# Minibinder mutations against a Streptomycetaceae EF-hand domain-containing protein

The target was an EF-hand domain-containing protein from Streptomycetaceae, possibly a single domain of it. Its binding site combined a partly aromatic strand surface, a short helix and the surrounding loops, one of them rich in acidic residues.

Target sequence: MGRNEGPKLTRVVQTCSAHPSQWSAWTADGQYLFLRYRHGEGCVEWHPGPEDDADTAESWNEGLSGLLIEWDDGSGNGVIGLEDFLAAAGLVLAPGALVS

Starting minibinder, 94 residues: SKKIVEIILKAANYVKKELEILKNGKAKSKEDARARREKAKRLGRIMFMYAPKLEGEEKAQLEKLLDEYEDAKKVKKKLERVEKVIAFLEKALN

The two are predicted to dock like this:
């Protein structure tokens, strides 16, 4: 029963741990999300997603992308834990999500 | 390797293209200028996504250049910074 209100993430991979804190994430329907926190500013963007063998830059240049949310907590920090990031962003992990 | 550098370089060139249009006043409208700034920002995310996949001095130097690029706020300065990224990556491929 999908009464959870934001998109559920089925896979999250940390790509940078500090300055910035950064993750790649995917929703249950395969939508790629870019997650980044730098200088107290957090953002979540949706993109076509990384390609295995294709020109990712060309895919993103030709495809659609957008901003889901951004915020500035007024700090200057570049370190945030995943749980705090997801809470600020209004995102949730799906049951059984792969987090690495 | 070279594949990661090539992906980043292509993204940097797309960013440069959008920034040049903005710098030269070639955007068609205020709405078009805003869309191009957002597009350049989104394409730049590829550079931040892939740079951590590099190793050693190449990674360290690129990340420094990207940090300077992100800190630049005005179009002219951002363009100068992405041009430095491009030059660095082109050298890394040769």
């Amino acid at each position: 029963m999908g009464r959870n209100e934001g998109p559920k993430l089925t896979r999250v991979v940390q790509t940078c741990s500090a300055h910035p804190s950064q993750w790649s994430a995917w929703t249950a329907d395969g939508q790629y999300l870019f997650l980044r926190y730098r200088h107290g500013e957090g953002c979540v963007e949706w993109h076509p997603g990384p390609e295995d063998d294709a020109d990712t830059a060309e895919s993103w240049n030709e495809g659609l992308s957008g901003l889901l949310i951004e915020w500035d907590d007024g700090s200057g920090n570049g370190v945030i834990g995943l749980e705090d990031f997801l809470a600020a962003a209004g995102l949730v992990l799906a049951p059984g999500a792969l987090v690495s | 390797s070279k594949k990661i550098v090539e992906i980043i370089l292509k993204a940097a060139n797309y960013v440069k293209k959008e920034l040049e249009i903005l710098k030269n006043g070639k955007a068609k409208s205020k709405e078009d200028a805003r869309a191009r700034r957002e597009k350049a920002k989104r394409l730049g995310r590829i550079m931040f996504m892939y740079a951590p996949k590099l190793e050693g001095e190449e990674k360290a130097q690129l990340e420094k250049l990207l940090d300077e690029y992100e800190d630049a706020k005005k179009v002219k300065k951002k363009l100068e910074r992405v041009e430095k990224v491009i030059a660095f990556l082109e050298k890394a491929l040769n």

Binder helix 2 lay across the middle of the site, with Leu43, Ile46 and Met49 around target Trp60. Helix 1 ran beside the acidic stretch from target Asp52 to Glu58, while carboxylates on helix 3 faced target Arg36 and Arg38. All structures and rankings here came from computation, and none reflected a measured affinity. Each design was built on the running best and compared with it.

## P52I/E70W

P52I/E70W ranked far lower than the starting design. Binder Glu70 had formed salt bridges with target Arg36 and Arg38, while binder Pro52 only grazed target Thr15. Tryptophan cannot supply that negative charge, but the complex could not be modelled reliably, and either mutation may have been responsible.

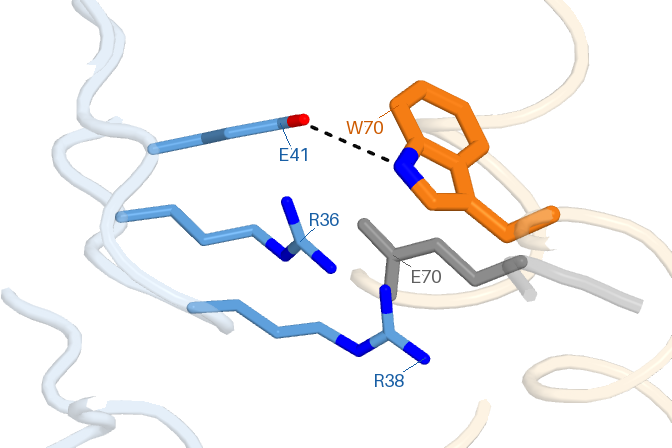
E70W beside target Arg36, Arg38 and Glu41, with the old side chain in gray, the new one in orange and target residues in blue. In every panel, a dashed line is a polar contact in that particular model; some don't hold up in repeat predictions, and the text doesn't count them.

## K3H/K10H/F48Q

K3H/K10H/F48Q gave a large predicted loss, with no dependable placement of the binder. Its Lys3 had hydrogen-bonded to the backbone of target Asp52, its Lys10 had paired with target Asp55 and Glu58, and its Phe48 had rested on target Arg36. Mostly neutral histidines and a flexible glutamine plausibly gave up both charge pairing and aromatic packing.

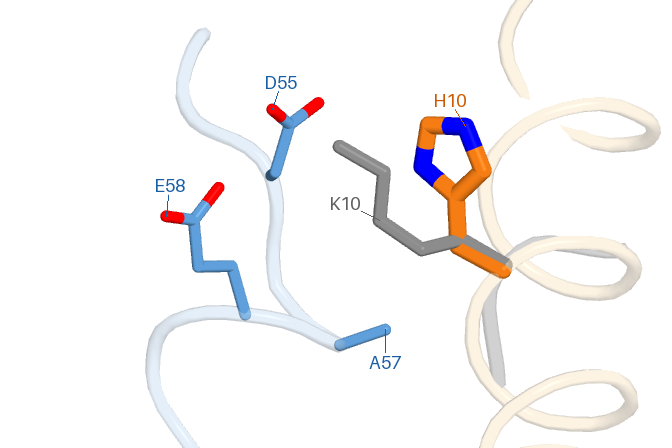
K10H overlaid on the earlier pose, near target Asp55, Ala57 and Glu58.

## K10Y

The predicted effect of K10Y was negative. The tyrosine on binder helix 1 lay against target Ala57 and Glu58 and hydrogen-bonded to the latter, but lysine's salt bridges to target Asp55 and Glu58 were gone. This acidic edge seemed to prefer a positive charge to a neutral ring.

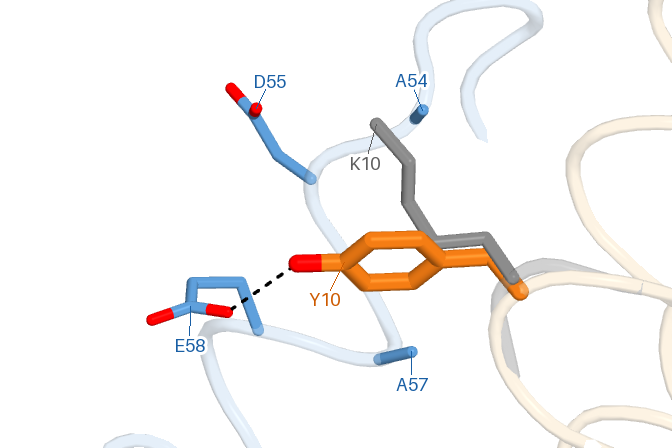
K10Y with target Ala54, Asp55, Ala57 and Glu58.

## K10V/R45W

K10V/R45W ranked much lower and left the binding geometry uncertain. Besides removing the charge of binder Lys10, it replaced Arg45 on helix 2, which had leaned on target Phe34 and paired with target Glu45. Any relief of repulsion from nearby target Arg36 apparently failed to offset these changes.

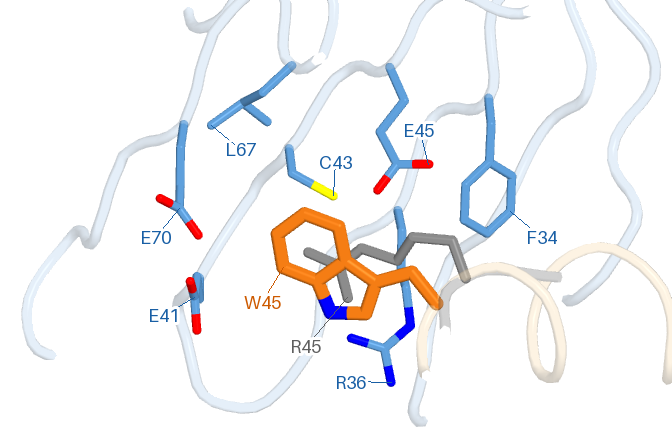
R45W among target Phe34, Arg36, Cys43 and Glu45.

## I46L

I46L gave a predicted gain and became the running best. Leucine, in the middle of binder helix 2, touched the same target residues as isoleucine: Thr56, Ala57 and Trp60. Elsewhere, binder Ile7 reached target Asp52 and Asp53, binder Tyr50 moved its hydrogen bond from target Thr56 to the Glu51 backbone, and binder Lys41 lost a salt bridge to target Glu70. Leucine branches farther from the backbone and suits helices better, so it may have seated the binder more comfortably on the same patch.

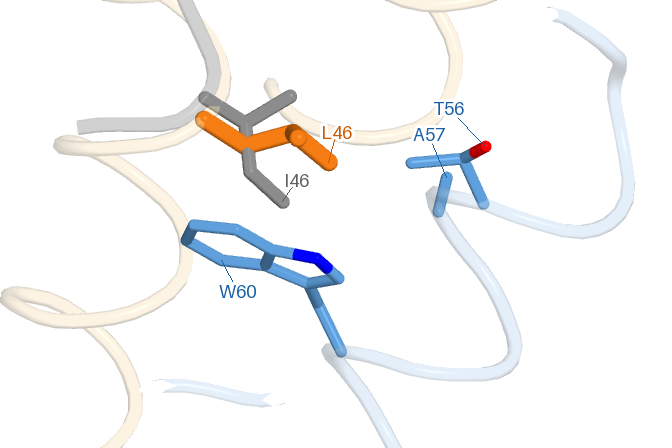
I46L against target Thr56, Ala57 and Trp60.

## I7V/R42Y

Adding I7V/R42Y to the Leu46 design produced a large predicted loss. Binder Ile7 had contacted target Asp52 and Asp53, and binder Arg42 had lain along target His47 and Ser65. Valine has less reach and tyrosine less flexibility than the residues they replaced, but without a trustworthy complex these remained only possible causes.

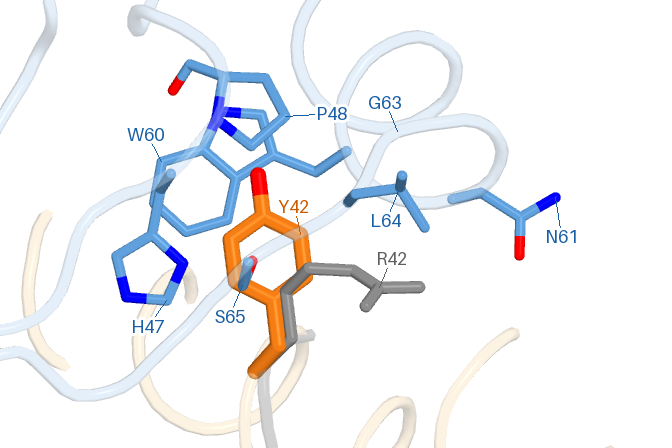
R42Y superimposed on the earlier pose, near target His47, Trp60 and Ser65.

## K39R/F48W

K39R/F48W ranked higher, and both mutations were carried forward. Binder Trp48 kept the backbone hydrogen bond to target Gln22 and the contact with target Arg36, and also covered target Pro20 and Gln22. Binder Arg39 merely brushed target Asn61, to which lysine had hydrogen-bonded. The broader indole ring was therefore the likelier contributor, although neither mutation was tested alone.

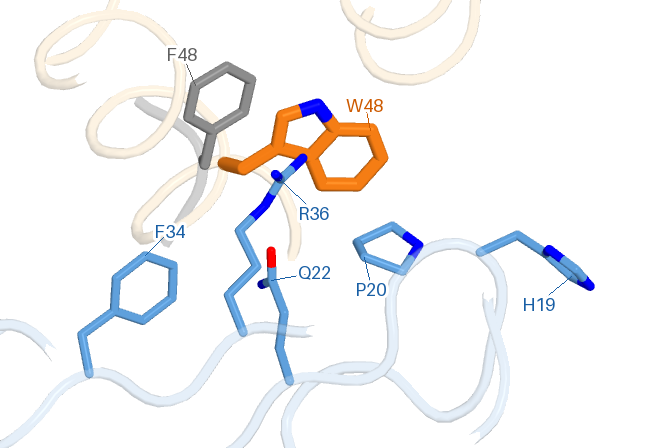
F48W beside target Pro20, Gln22 and Arg36.

## L46E/D67L

For L46E/D67L, the predicted effect was strongly negative. Binder Glu46 hydrogen-bonded to target Thr56 but lost leucine's contact with target Ala57. On helix 3, Leu67 touched target Arg38 without the salt bridge that aspartate had made. The pair put a charge into a largely nonpolar patch and removed one that had a partner, and both changes were plausibly costly.

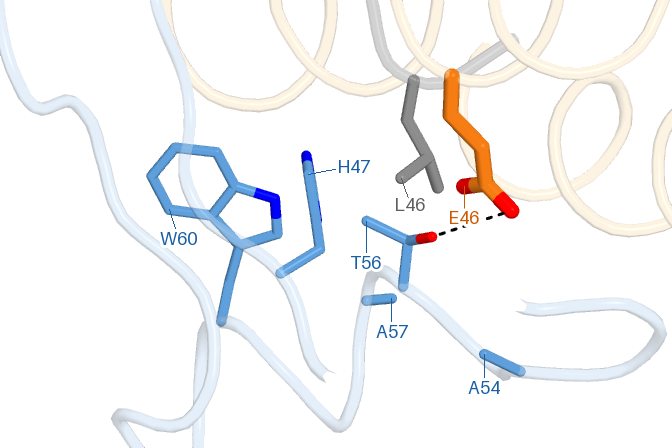
L46E with target Thr56, Ala57 and Trp60.

## K3H/W48M

K3H/W48M ranked far lower, and the binder adopted a different pose. Its Met48 found no lasting partner, whereas tryptophan had covered target Pro20, Gln22 and Arg36. Binder residue 3, formerly just within reach of target Asp53, now hydrogen-bonded to the backbone of target Ala88. Removing the ring may have released an anchor, though the histidine's share was unknown.

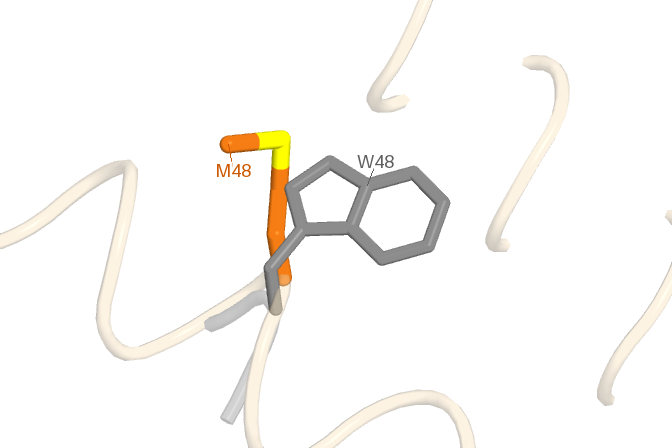
W48M with the old binder overlaid on the new pose and no target residue near enough to draw.

## E63R

E63R alone brought a large predicted loss. Glu63 on binder helix 3 had made no persistent target contact, and the arginine only skimmed target Asn4 in a rearranged complex. These local contacts did not explain the result.

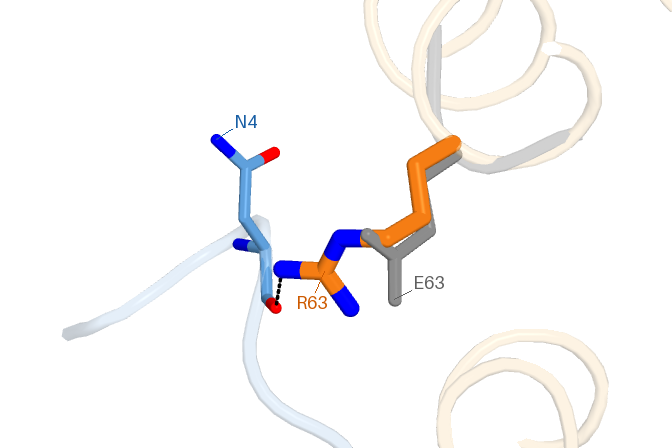
E63R near target Asn4, with the old binder superimposed on the new pose.

## I8L/L46G/Y50K

I8L/L46G/Y50K ranked much lower and yielded no reliable complex. Binder Ile8 had lain outside the interface, while binder Leu46 had covered target Thr56 and Ala57, and binder Tyr50 had met target Pro50 and Thr56. Glycine removes a side chain and tends to destabilize helices, making L46G a reasonable suspect among mutations whose effects could not be separated.

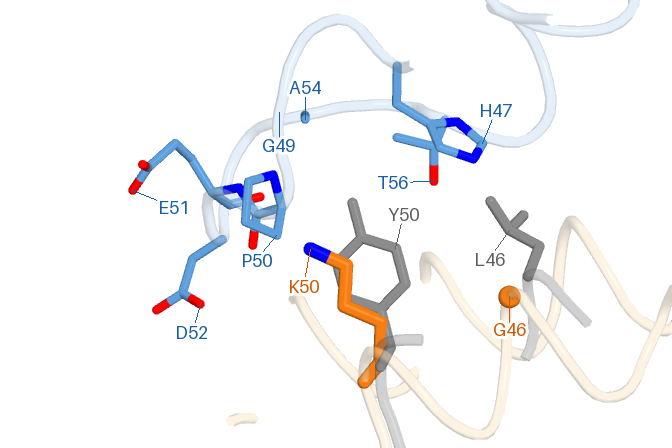
Y50K and L46G overlaid on the earlier pose, near target Pro50, Asp52 and Thr56.

## K53A

K53A left the ranking essentially unchanged and was not kept. Alanine lost binder Lys53's contact with target Pro50, while binder Lys3 gained a salt bridge to target Asp53. The contact from helix 2 was apparently either dispensable or compensated.

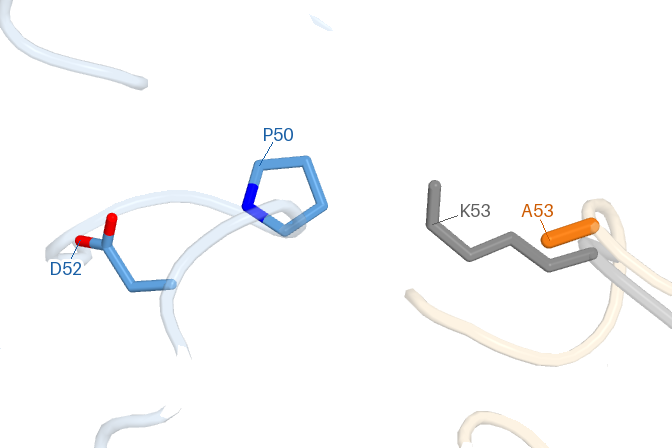
K53A beside target Pro50 and Asp52.

## K64R

The predicted effect of K64R was neutral, so the running best stood. Neither side chain at this helix 3 position engaged the target consistently, and the mutation preserved the positive charge.

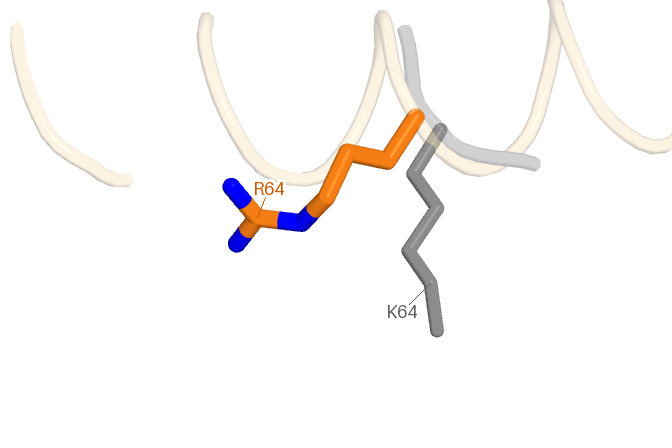
K64R, with no target residue within drawing distance.

## V5I/W48F/M49K

V5I/W48F/M49K resulted in a large predicted loss. Binder residue 5 stayed clear of the target, and binder Phe48 kept its backbone hydrogen bond to target Gln22 but no longer packed against it. Binder Lys49 still lay on target Tyr32 and Phe34, trading methionine's contact with target His47 for a hydrogen bond to the Gly49 backbone. A charge on this aromatic surface probably carried a desolvation cost, to which the smaller ring may have added.

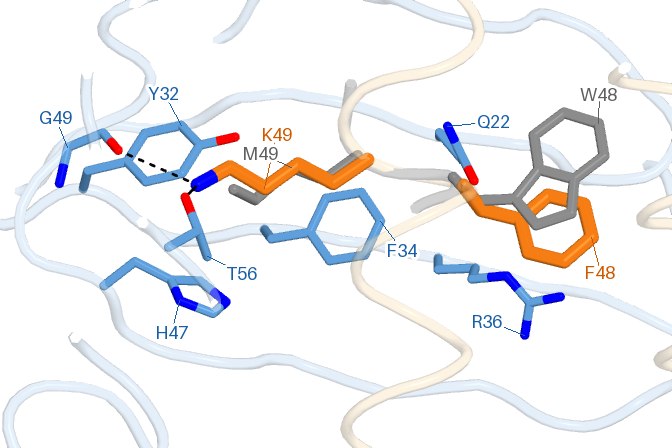
M49K and W48F among target Gln22, Tyr32, Phe34 and Arg36.

## D67W

D67W ranked lower. Binder Asp67 had held target Arg38 through a salt bridge and a backbone hydrogen bond, whereas tryptophan rested on target His19. This single mutation suggested that pairing with the arginine was worth more than extra nonpolar surface on helix 3.

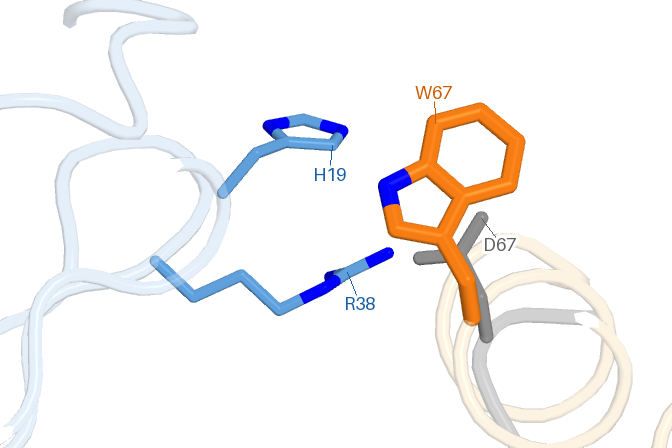
D67W with target His19 and Arg38.

## K41Y/L46M/W48Y

K41Y/L46M/W48Y had a strongly negative predicted effect, and the binder settled elsewhere. Its residue 41 exchanged a salt bridge with target Glu41 for a glancing contact with target Asp29. Binder Met46 met target Pro7 and Leu33, and binder Tyr48 had no stable partner. Keeping residue 46 nonpolar and residue 48 aromatic was not enough to preserve the pose in this combination.

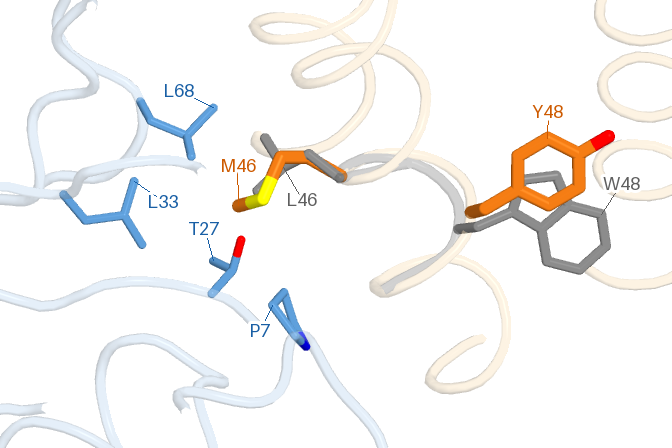
L46M and W48Y near target Pro7 and Leu33, with the old binder overlaid on the new pose.

## Y14F/M49Q/Y50K

Y14F/M49Q/Y50K ranked far lower. Without its hydroxyl, binder residue 14 stayed on target Ala57 but lost a hydrogen bond to target Glu58. Binder Gln49 retained target Phe34 while losing Tyr32 and His47. Binder Lys50 gave up packing on target Pro50 and Thr56 for a hydrogen bond to the Asp52 backbone. As with M49K, a polar residue on the aromatic surface may have hurt, but it was not isolated.

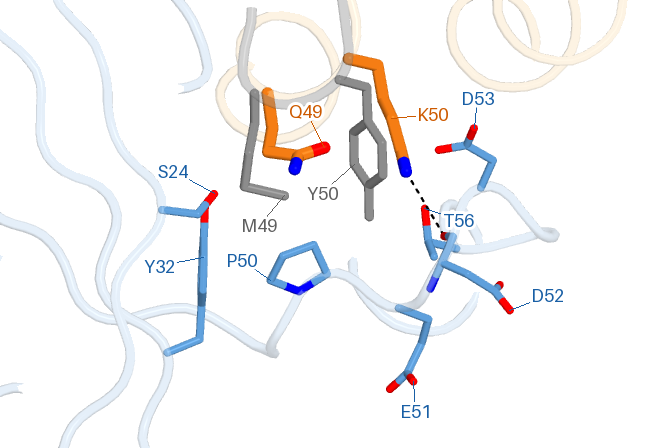
Y50K and M49Q near target Tyr32, Pro50, Asp52 and Thr56.

## R42E/R45E/K53G

A large predicted loss followed R42E/R45E/K53G, and no convincing pose emerged. Binder Arg42 had rested on target Trp60, binder Arg45 had paired with target Glu45 and Glu70, and binder Lys53 had touched target Pro50. Since K53A had been tolerated, repulsion from the target's carboxylates or a helix loosened by glycine seemed likelier causes than the missing lysine.

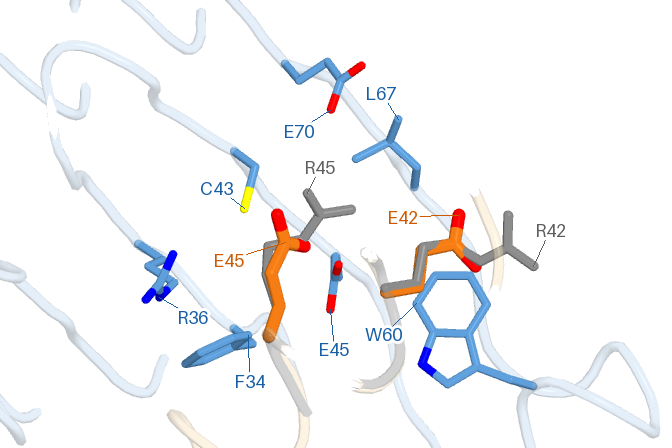
R45E and R42E superimposed on the earlier pose, near target Glu45, Trp60 and Glu70.

## R39K/Y50K/E63R

R39K/Y50K/E63R gave a predicted gain and became the running best. Binder Lys50, replacing the tyrosine on target Pro50 and Thr56, hydrogen-bonded to the backbones of target Pro50 and Glu51 and formed a salt bridge with target Asp52. Binder Arg63 reached the backbones of target Ala18 and His19, where glutamate had made no contact. The restored binder Lys39, like the arginine, scarcely met target Asn61.

Long, positively charged side chains suit exposed loop carbonyls, which may explain the gain. Context mattered, however: E63R alone had ranked far lower, as had Y50K alongside mutations at binder position 46 or 49. The new loop contacts may have depended on each other and on an intact nonpolar center.

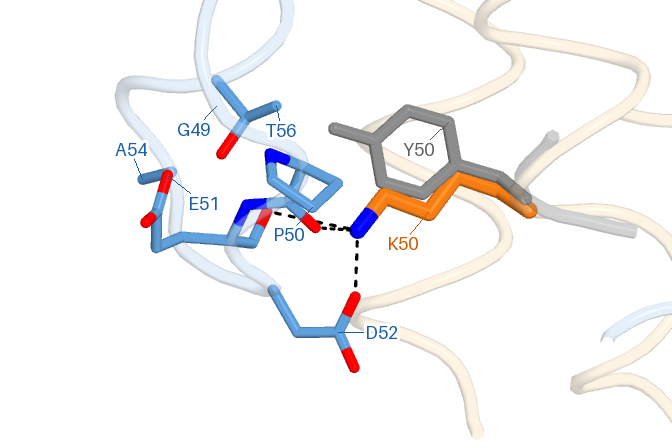
Y50K beside target Pro50, Glu51, Asp52 and Thr56.

## I46L/F48W/Y50K/E63R and what the target wants

The best design overall carried I46L/F48W/Y50K/E63R, with position 39 back at lysine. It ranked far higher than the start, and its interface was predicted with confidence.

Final sequence: SKKIVEIILKAANYVKKELEILKNGKAKSKEDARARREKAKRLGRLMWMKAPKLEGEEKAQLRKLLDEYEDAKKVKKKLERVEKVIAFLEKALN

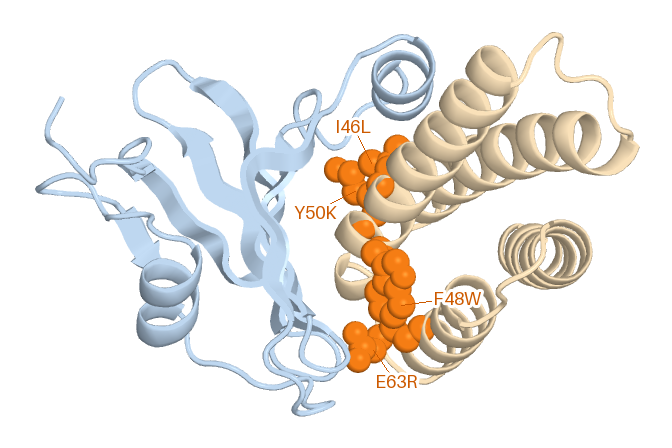
The whole final complex, with the target in pale blue, the binder in pale orange and side chains that differ from the start as orange spheres.

The predictions favored a nonpolar center on binder helix 2, with Leu43, Leu46 and Met49 gathered around target Trp60 and Met49 extending to target Phe34. Leucine over isoleucine at binder position 46 was the only gain traced to a single mutation. Beside this center, the higher-ranked combinations placed a broad tryptophan ring at binder position 48, against target Pro20.

Around the center, the predictions favored complementary charge: binder Arg45 at target Glu45, binder Lys10 and Lys50 along the acidic stretch, and binder Asp67, Glu70 and Asp71 facing target Arg36 and Arg38. Binder Arg42 and Arg63 added hydrogen bonds to the target backbone, with Arg63 and Lys50 supported only within their shared combination. Binder positions 53 and 64 tolerated the mutations tested singly.

The predictions argued against replacing binder Lys10 or Asp67 with an aromatic residue. Less directly, because the mutations came in groups, they disfavored glycine or glutamate at binder position 46, polar residues at 49, loss of the ring at 48, and removal of the charges at 42, 45 and 70.